Side-chain replacements in a minibinder against a Subtercola PilZ domain-containing protein

The target was a PilZ domain-containing protein from Subtercola, possibly represented by just one of its domains.

Target sequence: MLARRTSAPPSSLRPMPPPAPTSNPDAEPAYAVPLRVDRGAAPVYRIINVGHEPLDGLTFSLIGSGVMQTGSPRRLDVGGTLDVIIRGEDLARRSVLVVRWFRPSGDEYLWRVSF

The starting design was a 94-residue minibinder: MEELVFYFTYKNKRFRAYLTGDFDFSLHGPFARDEATAESDDGEELEVLVELWETPSGKLLVSFYVLEDGEPEEFAIPLKPQEELEEAFRVRRR

Structure prediction before any mutation:
């Protein structure tokens, strides 16, 4: 997956975003993924909060082929871990794991994890 | 209003990226990639990478990476309404 198939115009020519409707301009729309996935003990995948704040409502969805054991949404404190069991053939090519959580601010985030 | 704007902090500077583009899934599978430039308040520029994945039900998922020497660093994005993503990226559907 090396080559782009399309080009976007250079964004350096855009001095300001358009007038956004936002009532909360201080929210960070993106931040460094605060999770690490340890794949070394597959089919058990360990999710680790490597960030600086607790995450709430942590949920997982498996899209594509494969089977995942799911649980209730969970809180994951800094440095905490939890395990997800995912079985399937060729998960890296046939499946996508979607992780969702809330930051302490209440904002919801989504992360597409490649296997 | 049809562009996605991502604000983020990288190495203690605030950056913004305007993401728009035409993505075509006809070449391979369910995803595409494109590059863009993020800019800080003091004019520093970073290259960023956007990847789009389309689920079997037609929903879009977005991955966002900051590119610099070394490995790309992935950033989590806020959950976005599907309609907003489709308008911003002008995805051709099959």
């Amino acid at each position: 997956m090396l080559a782009r198939r399309t080009s976007a115009p250079p964004s350096s020519l855009r001095p300001m975003p358009p007038p956004a409707p936002t009532s909360n301009p201080d929210a960070e729309p993106a931040y460094a993924v605060p999770l690490r996935v340890d794949r070394g003990a597959a089919p058990v995948y360990r999710i680790i909060n490597v960030g600086h704040e607790p995450l709430d409502g942590l949920t997982f969805s498996l899209i594509g082929s494969g089977v995942m054991q799911t649980g209730s949404p969970r809180r994951l404190d800094v440095g905490g871990t939890l395990d997800v069991i995912i079985r399937g053939e060729d998960l890296a090519r046939r499946s996508v794991l979607v992780v969702r959580w809330f930051r302490p601010s209440g904002d919801e985030y989504l992360w597409r994890v490649s296997f | 209003m049809e562009e996605l704007v991502f604000y983020f902090t990288y190495k203690n500077k605030r950056f913004r990226a305007y993401l728009t583009g035409d993505f075509d899934f006809s070449l391979h599978g369910p995803f595409a990639r494109d590059e863009a430039t993020a800019e800080s308040d003091d004019g520093e520029e970073l290259e960023v990478l956007v990847e789009l994945w389309e689920t079997p039900s037609g929903k879009l998922l977005v991955s966002f990476y900051v590119l610099e020497d070394g490995e790309p660093e992935e950033f989590a994005i806020p959950l976005k309404p599907q309609e907003e993503l489709e308008e911003a990226f002008r995805v051709r559907r099959r």

The site on the target had two parts: a loop running from P25 to V33, and a strand surface comprising I63, V96, V98 and D107 to R112. The starting binder formed backbone hydrogen bonds with both and laid nonpolar side chains against them. All structures and outcomes reported here were computed by a model and remain untested by experiment. Each trial made replacements in the best binder so far, called the reference, and was compared with it.

The first trial combined E35Y and L61F. In the binder's strands, E35 had grazed target R4, while L61 lay against target V98, L110 and R112. Carrying these replacements, the complex appeared more stable than the starting one, and the variant became the reference. Y35 had no steady contact, whereas F61 kept the leucine's partners and added target W111 in a shifted pose. The larger ring may have covered this mostly nonpolar patch more fully, although its effect was not isolated.

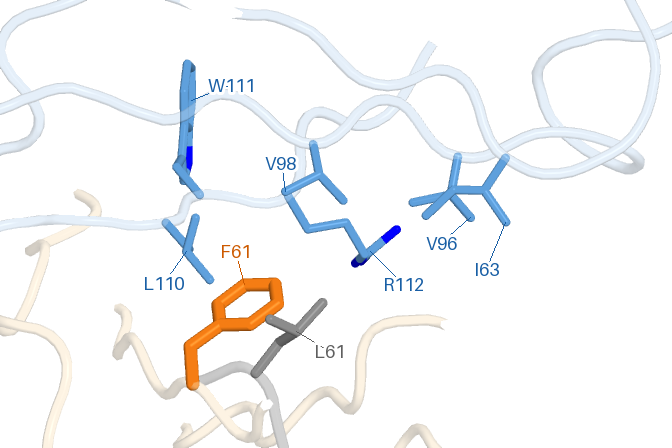
L61F beside target V98, L110, W111 and R112, with the old side chain gray, the new one orange and target residues blue. Throughout, dashed lines are the polar contacts of just the one model drawn; the text goes by what most predictions agree on, which may be fewer bonds.

The second trial introduced F6M, R33Y and G43R. Binder F6 had rested on target A30, R33 lay near the like-charged target R112, and G43 had no steady contact. Predicted binding was on a par with the reference, which was retained. None of the new residues engaged the target consistently. Relief of charge repulsion may have offset the lost packing, or neither may have mattered much.

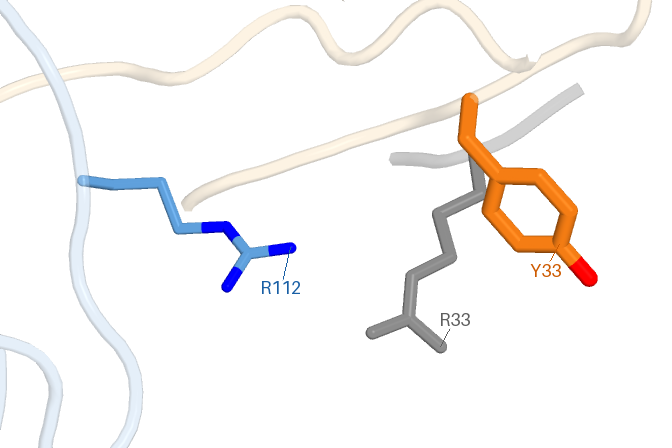
R33Y with target R112.

The third trial paired Y18Q, in the binder's second strand, with E86I, in its helix. Neither original residue had a steady target contact. Predicted binding fell sharply. The new residues also stayed off the target, but the pose shifted, and binder F6 and P56 lost their packing on target A30 and I63. An indirect effect through the binder's fold was possible.

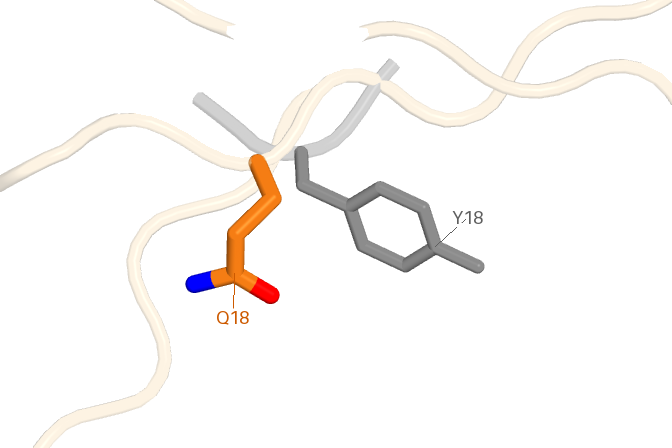
Y18Q, with the old binder laid onto the new pose and no target residue close enough to draw.

Next came F8Y, F61M and L79D. Binder F8 had touched target A30, and F61 covered the patch around target L110. L79, in a loop, packed against target E108 and L110 and shared a backbone hydrogen bond with E108. Per the model, these replacements probably lowered affinity greatly. The binder adopted a different pose, with Y8 and D79 disengaged and M61 against another surface, including target R100 and F102. Placing an aspartate beside target E108 may have been unfavorable, though all three changes affected the interface.

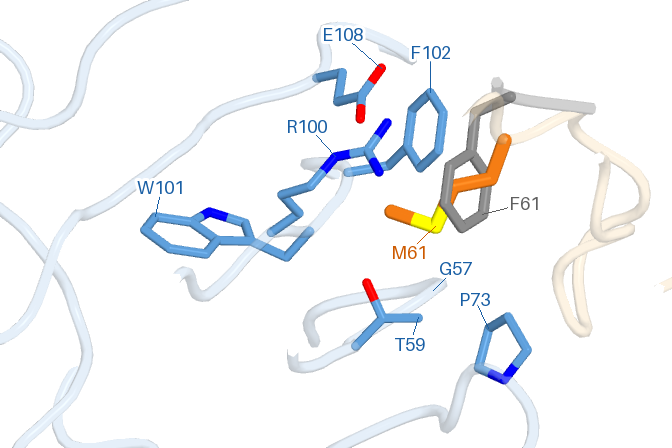
F61M near target G57, T59, P73, R100 and F102, with the old binder laid onto the new pose.

The fifth trial combined Y18F with F75P. Binder Y18 lay off the interface, while F75, in the seventh strand, packed against target Y31 and A32. For this variant, predicted binding deteriorated severely, and the model could not place the binder with confidence. Proline removes both the aromatic ring and the backbone NH, so it may have disrupted the strand that paired with the target loop.

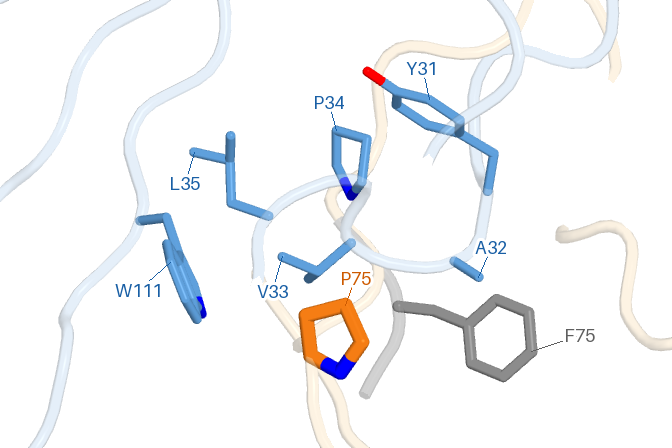
F75P near target Y31, A32 and V33, with the variant laid onto the earlier design's pose.

The sixth trial made E3V, at a binder loop position without steady contact, and F75N, at the ring lying on target Y31 and A32. The modelled complex appeared far less stable than the reference, and again no reliable pose emerged. Asparagine retains the backbone NH, so loss of the large nonpolar side chain was the simpler explanation for both results at position 75, although neither replacement was tested alone.

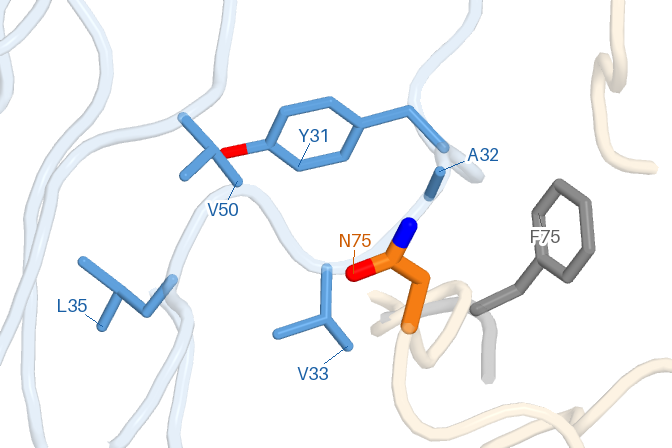
F75N near target Y31, A32 and V33, with the variant laid onto the earlier design's pose.

The seventh trial brought together T9N, I77A and L79M. Binder T9 had brushed target E28, I77 packed on target A30, and L79 held target E108 and L110. The computed result for binding was rough parity, and the reference stayed. N9 and A77 made only glancing contacts, while M79 preserved the leucine's packing and backbone hydrogen bond. Methionine, similarly nonpolar and flexible, seemed an adequate substitute.

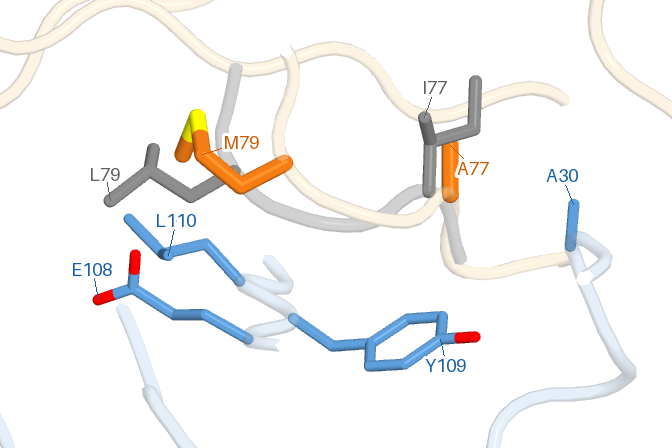
L79M and I77A near target A30, E108, Y109 and L110, with the old binder laid onto the new pose.

The eighth trial introduced T9L, W53L and L67I. Binder T9 had only skimmed target E28, W53 in the fifth strand lay on target V96 and R112, and L67 had no steady contact. Predicted binding rose, and this variant became the reference. L9 and I67 stayed clear of the target, but L53 reached target V98, L110, W111 and R112, while binder F61 gave up V98 and W111. Binder Y7 also gained a backbone hydrogen bond to target E28. The smaller leucine may have let the surfaces settle together, though the gain belonged to the three replacements jointly.

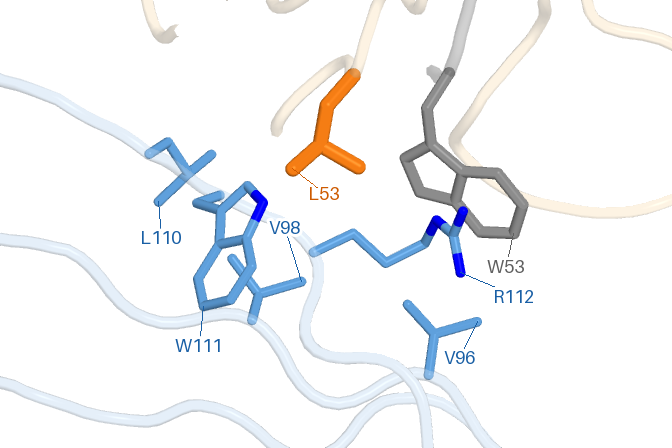
W53L among target V96, V98, L110, W111 and R112.

The ninth trial paired Y18D with T55M. Binder Y18 was away from the target, and T55, in the fifth strand, lightly touched target L110. According to the model, affinity probably decreased. D18 made no steady contact. M55 packed against target I63 and V98, but binder L53 lost V98, L110 and W111, suggesting that the longer side chain displaced a useful neighbor.

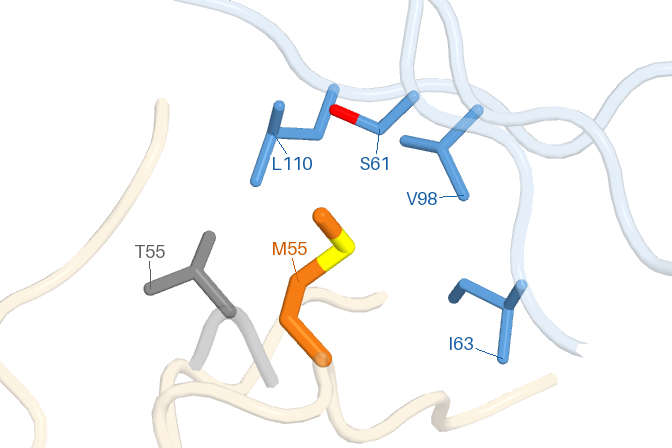
T55M near target S61, I63, V98 and L110.

The tenth trial combined E3Y, F8V and Q82V. Of the original binder residues, only F8 touched the target, and only lightly, at A30. Binding probably weakened, as modelled. Y3 grazed target P19, V8 grazed target P29 and A30, and V82 remained apart. Binder L9 gained a backbone hydrogen bond to target A30, while F6 lost its packing and Y7 its bond to target E28. This rearrangement of the first strand may have been a poor exchange.

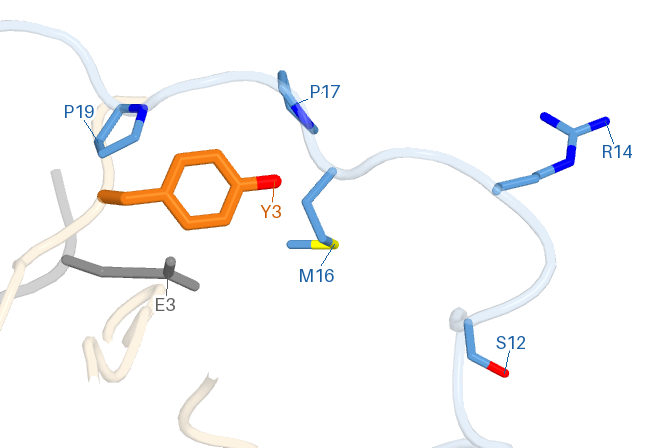
E3Y near target R14, M16, P17 and P19.

The eleventh trial made F6H and F64W. Binder F6 had packed on target E28 and A30, and F64, in the sixth strand, on A30. With these replacements, the predicted complex appeared much less stable. H6 lost steady contact, W64 still touched A30, and binder Y7 lost its bond to target E28. Since F6M had been tolerated in an earlier reference despite losing contact, histidine's polarity or tryptophan's bulk was a likelier cause than that loss alone.

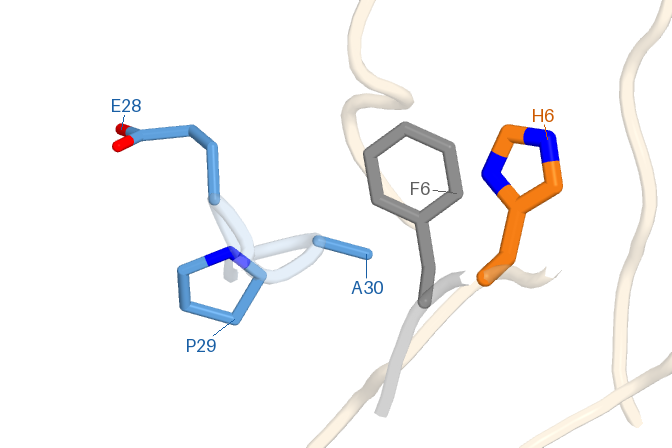
F6H beside target E28, P29 and A30.

The twelfth trial combined F8V and T55M, at binder positions that lightly touched target A30 and L110, respectively. The outcome was a loss in predicted binding relative to the reference. In a different pose, V8 brushed target P29 and A30, and M55 lay on target I63 and V96. For a second time, extra packing by methionine had brought no net benefit.

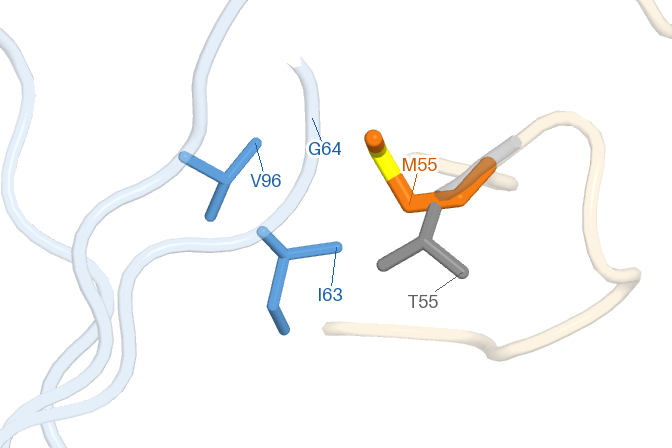
T55M near target I63, G64 and V96, with the old binder laid onto the new pose.

The thirteenth trial introduced D34Q in a binder strand and D69N in a loop, neither position being in steady contact with the target. Computed binding dropped steeply. Both amides stayed off the target, while a shifted pose cost binder F6 its packing and Y7 its bond to target E28. Two negative charges had gone, but local contacts did not explain the result.

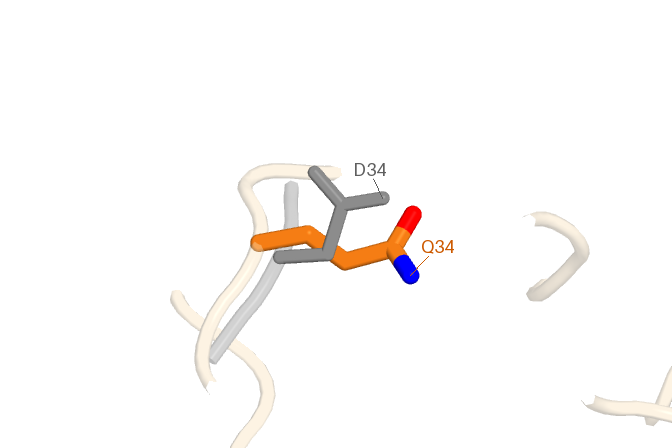
D34Q, with the old binder laid onto the new pose and no target residue within drawing range.

The fourteenth trial made E39H, E51D and P78L. Binder E39 had no steady contact, E51 formed a salt bridge with target R112, and the loop residue P78 packed on target D107 and Y109. The model indicated that affinity probably fell by a large margin. H39 stayed apart, D51 kept the salt bridge, and L78 added packing and a backbone hydrogen bond with target P29. However, the same F6 and Y7 contacts disappeared. Proline's rigidity may have helped keep the target loop aligned with the binder.

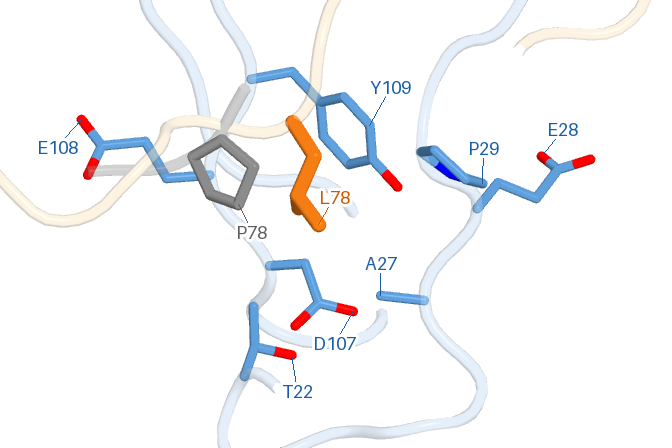
P78L near target E28, P29, D107 and Y109.

The fifteenth trial paired Y18E, away from the interface, with E51N, at the binder's salt bridge to target R112. For this variant, predicted binding probably worsened. Neither new residue held a steady contact, and binder L53 and E74 lost their packing on target W111. Neutral asparagine could not sustain the salt bridge, a plausible cause, although every variant altered at Y18 had also fared poorly.

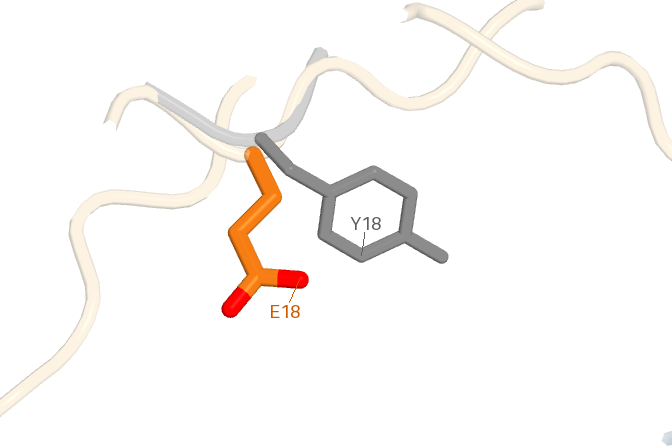
Y18E, with the old binder laid onto the new pose and no target residue near enough to show.

The sixteenth trial combined P30Y and E45T. Binder P30, in a loop, had rested on target I63, while E45 had no steady contact. The modelled complex appeared far less stable than the reference. T45 stayed clear, and Y30 reached target I63 and V96, but binder L53 lost target W111 and E73 lost target A32. A bulky ring in place of a rigid proline may have altered the binder's seating.

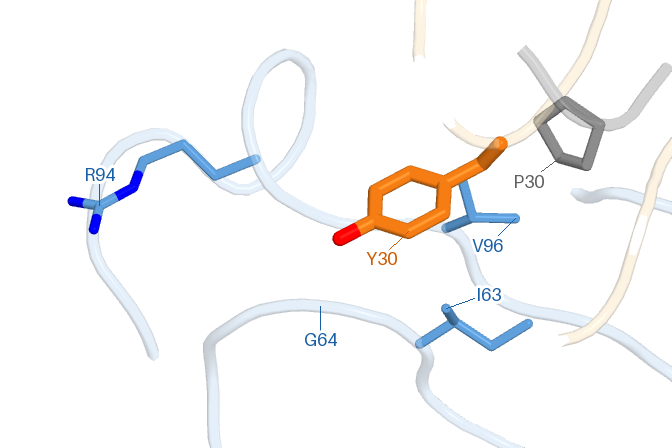
P30Y near target I63, G64, R94 and V96.

The seventeenth trial made Y7V and L79V. Binder Y7 had packed on target A27 and formed backbone hydrogen bonds with target E28 and A30, while L79 bonded to and packed on target E108. The predicted result was a large loss of binding. Both valines kept the backbone bonds, and V79 also touched target Y109 and L110, but the A27 contact vanished and binder L53 lost target L110 and W111. Short, β-branched side chains may have fitted these positions poorly.

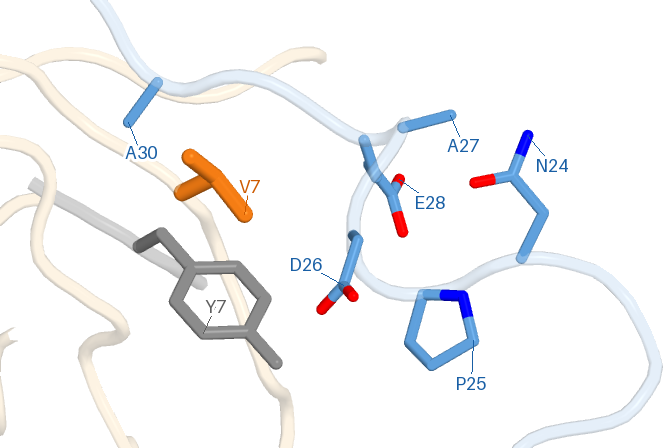
Y7V near target D26, A27, E28 and A30.

The best design overall was that of the eighth trial, carrying E35Y, L61F, T9L, W53L and L67I. It had a confidently modelled interface and was predicted to bind far better than the starting design.

Final sequence: MEELVFYFLYKNKRFRAYLTGDFDFSLHGPFARDYATAESDDGEELEVLVELLETPSGKLFVSFYVIEDGEPEEFAIPLKPQEELEEAFRVRRR

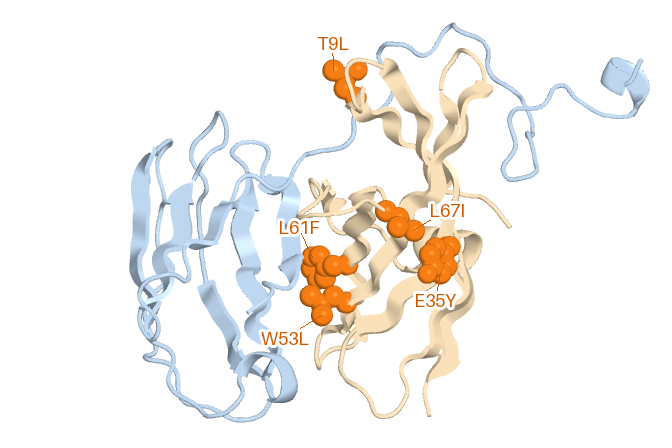
The final complex, with the target pale blue, the binder pale orange and side chains that differ from the start as orange spheres.

Taken together, the predictions favored a binder that held both parts of the site. Along the target loop, binder Y7, E74 and A76 supplied backbone hydrogen bonds, with aromatic side chains at binder positions 6, 7, 64 and especially 75 covering the stretch from target A27 to A32. On the target strands, the favored combination was leucine at binder position 53 against V98 and L110 to R112, and phenylalanine at 61 against E108 to L110. Leucine or methionine suited binder position 79, whose backbone bonded to target E108. An acidic residue at binder position 51 faced target R112, and binder K59 and K80 paired with target E108 and E28.

The predictions disfavored variants that lost the ring at binder position 75, placed aspartate or valine at 79, lengthened T55 to methionine, or exchanged P30 or P78 for larger residues. Variants altered at binder Y18, or at D34 and D69, also fared poorly despite those residues having no steady target contact in the references tested. Because replacements always came in groups, these preferences remained inferences, but added contacts repeatedly failed to help when the existing fit was disturbed.